# Nanobody substitutions against a bacterial prolyl oligopeptidase

Target, a bacterial prolyl oligopeptidase or one domain of it: MISFAQVRIARPTNQLTKVIPFYTEGLGLPQLSSFTDHAGYSGVMVGLPGREYHLEFTQHEAGSPGAAPTKDNLLVLYIPDPTEFSKAVVRLQNLGYFPVSPENPYWQDKSFTFEDPDGWRVVLFRGTWGEVE

Starting nanobody, numbered sequentially rather than by an antibody scheme: EVQLVESGGGVVQPGGSLRLSCAASGFLFDLLWMSWVRQAPGKGPEWVSYINFDGSTIRYADSVKGRFTISRDNSKNTLYLQMNSLRPEDTALYYCAKPKGRSFTKSFELSSQGTLVTVSS

Co-folded model of the target and the binder:
Amino acid sequence: MISFAQVRIARPTNQLTKVIPFYTEGLGLPQLSSFTDHAGYSGVMVGLPGREYHLEFTQHEAGSPGAAPTKDNLLVLYIPDPTEFSKAVVRLQNLGYFPVSPENPYWQDKSFTFEDPDGWRVVLFRGTWGEVE
Amino acid sequence: EVQLVESGGGVVQPGGSLRLSCAASGFLFDLLWMSWVRQAPGKGPEWVSYINFDGSTIRYADSVKGRFTISRDNSKNTLYLQMNSLRPEDTALYYCAKPKGRSFTKSFELSSQGTLVTVSS
């Protein structure tokens, strides 16, 4: 098994100003850093404090790939605390993001699937991975 | 599996009233916004009303504003539509639905049979 310290998931966008609020205002993920005019790119990093994980969104001045490539590209957030799960689901809907039907029916139970402005899907799952019940 | 079952439709005269119900099961109903949508014969779906998870936000289509009242009882997992002063143009198959994606009023998950309302003399 390889040894590594951190995970970054990078995604392109043509609409940084619309995508980032989904993650910061909608999911409550803090903005960790940003940059502009780096070889034609601007970018924003969002993440979970105290976790070895963050997302990076990049936009090129000449254009980037826009839409999510499929409806099966998922970020899954396991939220075992029922109160925190409910708060997240309510918060997204109050901002005008409503659940969509998942492609894989496994995600129909105990979870809700949402799309960011580019169609990248985030699953909020009530529980943890590896629990029987 | 989430299920939505509508009831309370029927035949009424113009000016009459009906109360529609939508029973939800298999589902965290009390966390979701809900809508009523109708489809008249030969036409596409038309949004009627929506209500947020606790009833604090409610909106109506202009065509029904002042005549229809949406409500919910989360303890019974039930959505309601009180329809007063019914008109022939209210004739349609009525569905309860979950809003979908980014639209409060234009995209819906229609997963049920609906309940038929016919307004005629």

All structures and binding outcomes were computed, and none was measured.

## L32S and W33V

Binder L32 lay against target P99 and F112, while binder W33 contacted target Q93 and F98 and hydrogen-bonded to Q93 through its backbone. With L32S and W33V, the mutant was a looser predicted binder than the start, which remained the current lead. It could not be placed reliably on the target, perhaps because too much hydrophobic surface had been removed.

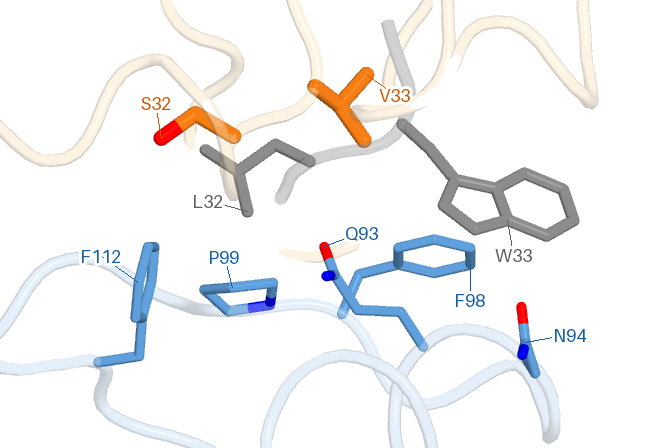
L32S and W33V, with old side chains gray, new ones orange, and target Q93, F98, P99 and F112 blue. Dashes in these pictures mark polar contacts in a single prediction; the discussion ignores those that don't recur across predictions.

## K100S

Binder K100 only grazed target F98, P99 and V100. The modelled grip of the K100S mutant tightened greatly, and it became the current lead. Serine touched those residues just as lightly, but binder F27 gained contacts with target F85, K110 and S111. Removing a long, charged side chain may have let the nanobody settle better.

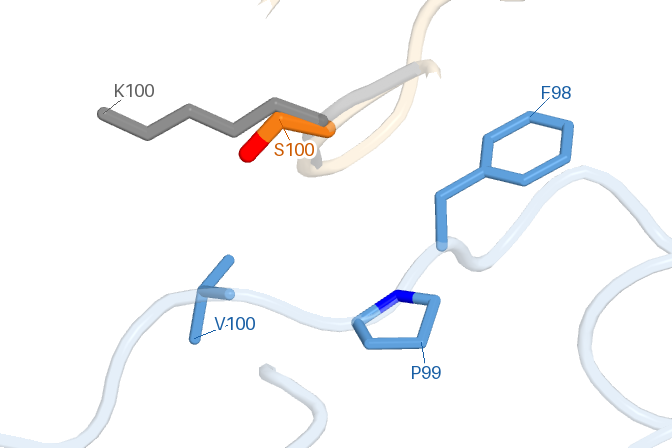
K100S beside target F98, P99 and V100.

## P99S and S100F

Binder P99 rested on target F98, and binder S100 skimmed target F98 through V100. The effect of P99S with S100F was reduced predicted engagement. Serine kept the F98 contact, phenylalanine reached V100, and binder G101 added a backbone bond to target P99, but binder F27 lost its contacts. Lost proline rigidity or added bulk may have shifted the binder.

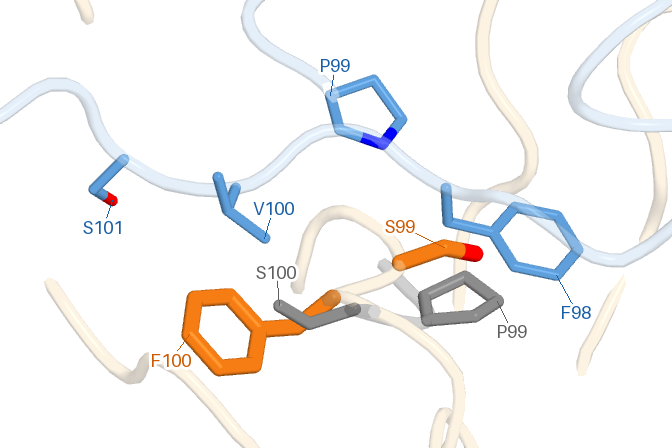
P99S and S100F near target F98 through S101.

## L31S and L32W

Binder L31 touched target F85 and S86 and made a backbone hydrogen bond to target Q93; binder L32 met target F112. Under L31S and L32W, predicted affinity fell sharply. No dependable binding arrangement emerged. Serine may have covered too little of the target helix, or tryptophan may have crowded F112.

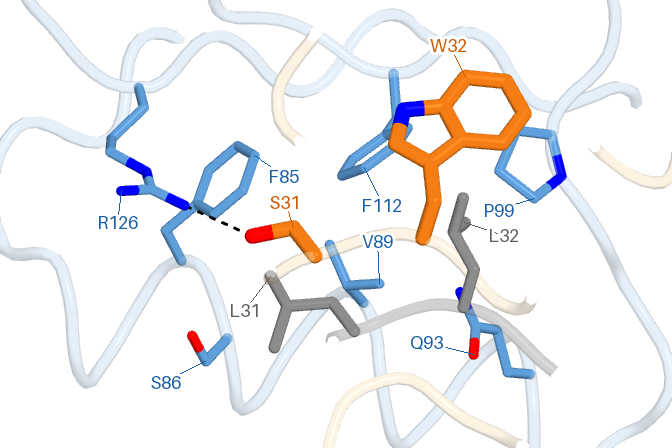
L31S and L32W facing target F85, S86, Q93 and F112.

## L32I and G101A

Binder L32 contacted target F112, and binder G101 paired backbone to backbone with target F98. L32I with G101A produced a far looser predicted binder than the current lead. Its placement was uncertain, so contacts offered no explanation. Either isoleucine's branch near the backbone or alanine's extra methyl could have disturbed a close fit.

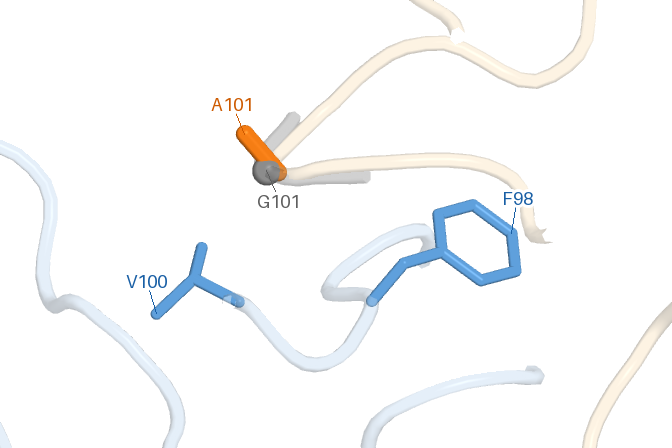
G101A beside target F98 and V100.

## L31E

The binder's L31 side chain sat against target F85 and S86. With L31E alone, the computed grip loosened greatly, and no trustworthy complex was obtained. A carboxylate is costly to strip of water, which probably made it a poor replacement for leucine beside an aromatic ring.

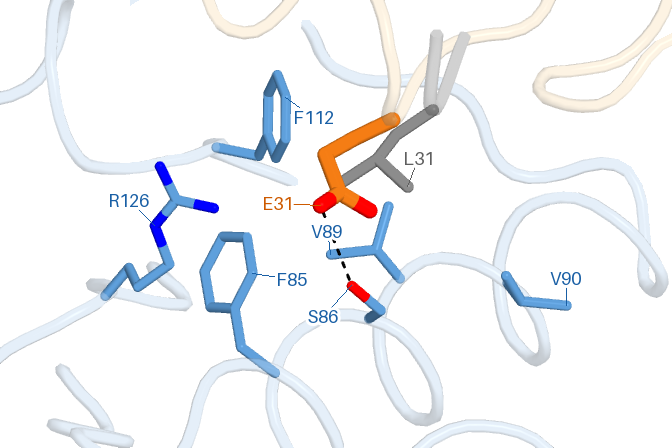
L31E near target F85, S86, V89 and F112.

## L31W and S100T

L31W replaced the same leucine at target F85 and S86, while S100T altered the serine brushing target F98 through V100. Predicted engagement was greatly reduced, and the K100S mutant stayed the current lead. The binding mode was unresolved. Tryptophan may have been too large, although threonine's share could not be separated.

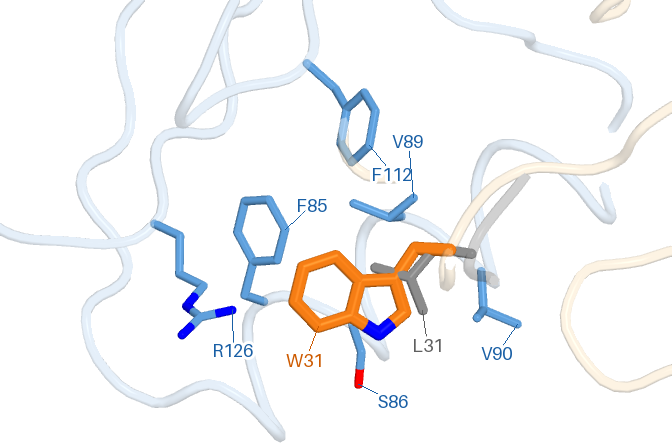
L31W near target F85, S86, V89 and F112.

## L28M and F53H

Binder L28 contacted target F85 and F112, and binder F53 leaned on target V90. Under L28M and F53H, predicted affinity rose, and both were carried into the current lead. Methionine kept leucine's partners and added target K110, while histidine still met V90. Binder F27 lost its contacts, so the flexible methionine may have taken over that patch, but neither substitution was tested alone.

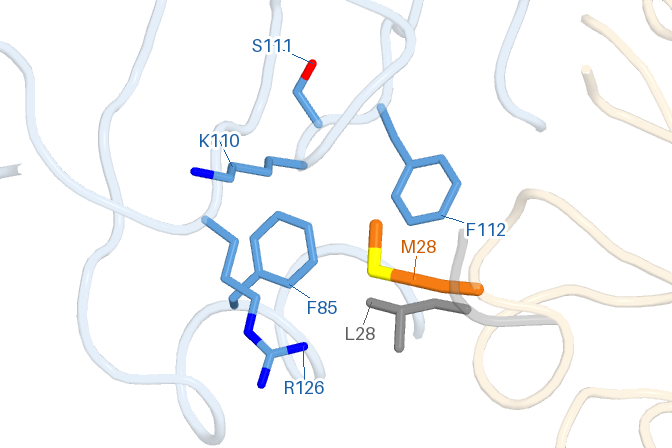
L28M among target F85, K110 and F112.

## W33S and F108L

Binder W33 lay against target Q93 and F98, and binder F108 against target P99, V100 and S101. The W33S and F108L mutant was predicted to bind about as tightly as the current lead and was not kept. Serine retained the backbone bond to Q93 and contact with F98, whereas leucine found no steady partner. Binder Y50 now met target F98, possibly offsetting the lost rings.

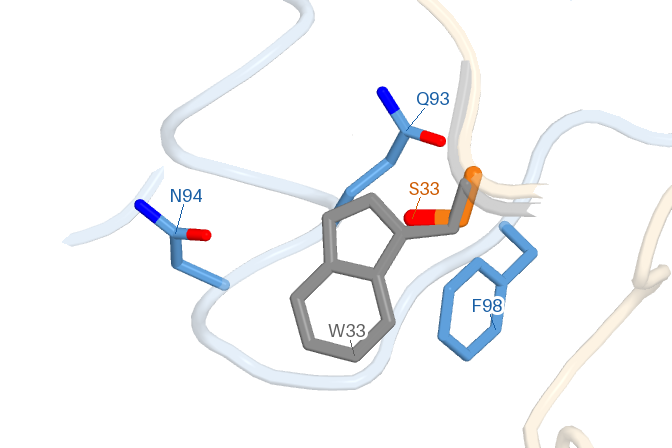
W33S beside target Q93, N94 and F98.

## F104P and F108E

Binder F104 touched target F98, while binder F108 covered target P99 through S101. With F104P and F108E, the modelled grip tightened, and this mutant became the current lead. Proline preserved the F98 contact, and glutamate hydrogen-bonded to both the backbone and side chain of target S101. A carboxylate plausibly suited that polar spot better than a ring, though proline may also have helped by stiffening the binder loop.

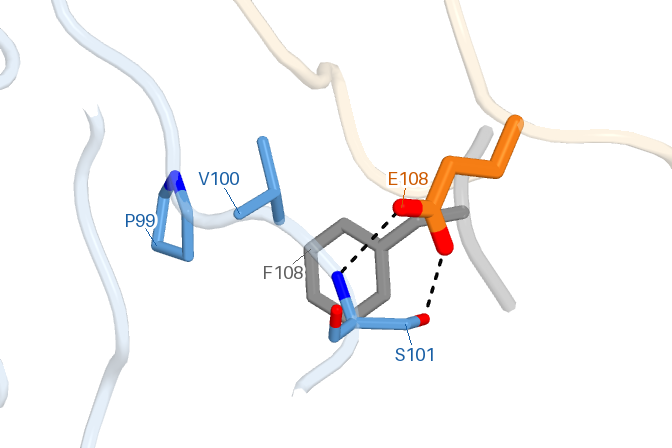
F108E beside target P99, V100 and S101.

## R102K and S103F

Binder R102 bonded to the backbone of target G96 and lay along target Y97; binder S103 scarcely reached target G96 and F98. The effect of R102K with S103F was lower predicted engagement. Lysine contacted target Y97 and P117 but lost the G96 bond, while phenylalanine touched G96 and paired with its backbone. Binder P104 left target F98 and binder E108 lost its hydrogen bonds, which may have outweighed the gains.

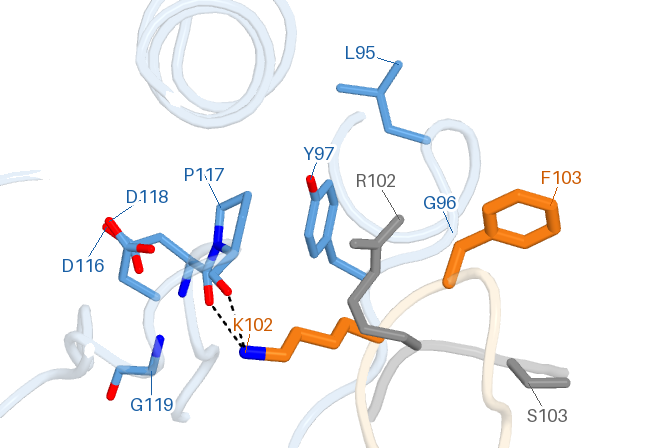
R102K and S103F near target G96, Y97 and P117.

## S100P and R102G

In the current lead, binder S100 hydrogen-bonded to the backbone of target P99, and binder R102 held target G96 and Y97. Under S100P and R102G, predicted affinity dropped steeply. Both new residues made only glancing contact, and binder G101 and E108 lost their bonds to target F98 and S101, respectively. Removing both hydrogen-bonding side chains while changing backbone flexibility probably unseated the loop.

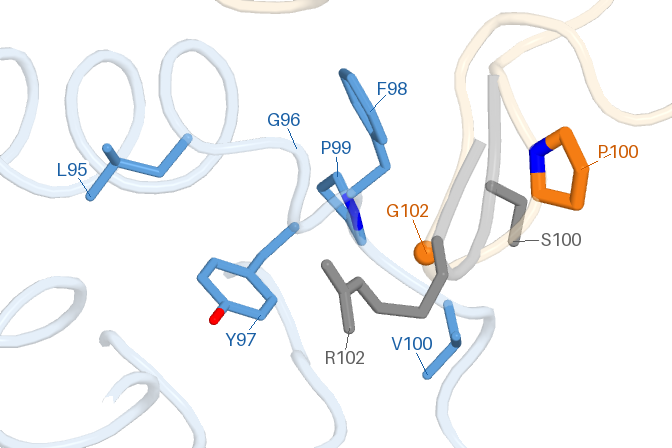
S100P and R102G along target L95 through V100.

## G101E and S103N

Binder G101 paired with the backbone of target F98, while binder S103 made little contact. G101E with S103N gave a much looser predicted binder than the current lead. The pairing vanished, as did the bonds from binder S100 and E108 to the target backbone, despite new contacts from binder V2 and L31. Asparagine only skimmed F98, and glutamate sat near target E115, suggesting charge repulsion.

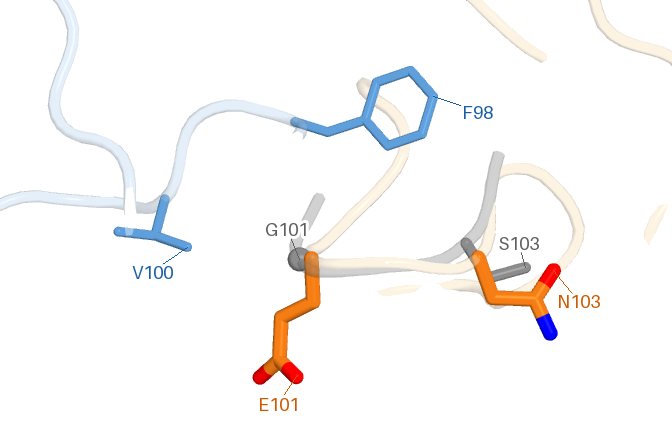
G101E and S103N near target F98 and V100.

## P99M and G101V

Binder P99 and G101 both engaged target F98, by packing and backbone pairing respectively. The computed grip of the P99M and G101V mutant loosened. Both new side chains touched F98, but the pairing was lost, along with binder S100's hydrogen bond and binder R102's hold on target G96 and Y97. New contacts from binder V2, L31 and E109 apparently could not compensate.

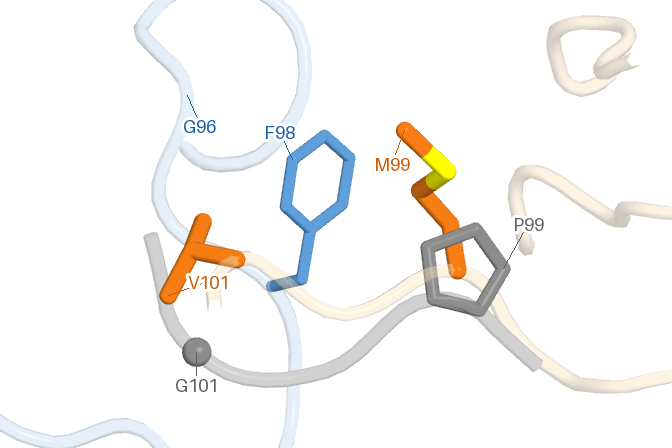
P99M and G101V near target G96 and F98, with the old binder laid onto the new pose.

## G101K

G101K alone put a long, positive side chain on the binder residue paired with target F98. Predicted engagement was reduced relative to the current lead. Lysine kept the pairing, touched target V100 and formed a salt bridge with target E115, while binder L31 reached target F112. However, binder S100 lost its hydrogen bond and binder E108 its packing against target S101, suggesting that making room for lysine disturbed the loop.

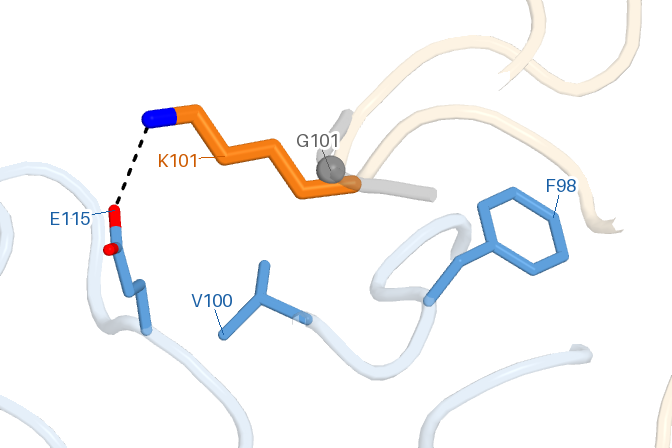
G101K beside target F98, V100 and E115.

## W33Q and P104V

Binder W33 contacted target Q93 and F98, and binder P104 also met F98. Under W33Q and P104V, predicted affinity moved downward. Both replacements still touched F98, and the backbone bond to Q93 survived without the packing there. Binder M28 and L31 gained contacts, but binder E108 let go of target S101, perhaps because proline had helped position it.

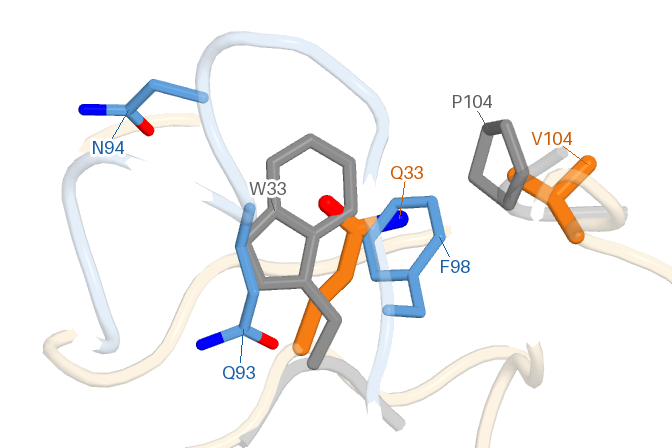
W33Q and P104V near target Q93, N94 and F98.

## The resulting design and what the predictions favored

The best design carried L28M, F53H, K100S, F104P and F108E, and was predicted to bind far better than the start.

Final sequence: EVQLVESGGGVVQPGGSLRLSCAASGFMFDLLWMSWVRQAPGKGPEWVSYINHDGSTIRYADSVKGRFTISRDNSKNTLYLQMNSLRPEDTALYYCAKPSGRSPTKSEELSSQGTLVTVSS

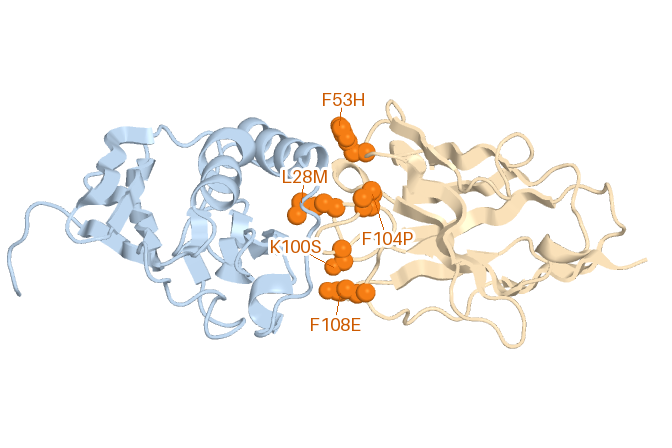
The whole final complex, with the target pale blue, the binder pale orange and side chains differing from the start as orange spheres.

The predictions favored a binder loop that followed target G96 through S101 closely and hydrogen-bonded to its backbone. On the binder, that meant a small polar serine at 100, glycine at 101, arginine at 102 and glutamate at 108, with prolines at 99 and 104 against target F98. Of these positions, only 100 and 101 were changed singly, so the other preferences were less certain.

Around target F85 and F112, the models favored medium-sized hydrophobic side chains: binder M28, L31 and L32. Binder H53 sufficed against target V90. Binder W33 spanned target Q93 and F98, although serine was tolerated there alongside F108L.

The predictions argued against replacing binder L31, with glutamate the clearest case, and against lysine at 100 or any tested side chain at 101, even one forming a salt bridge. They also disfavored trading the loop's existing hydrogen bonds for extra contacts elsewhere.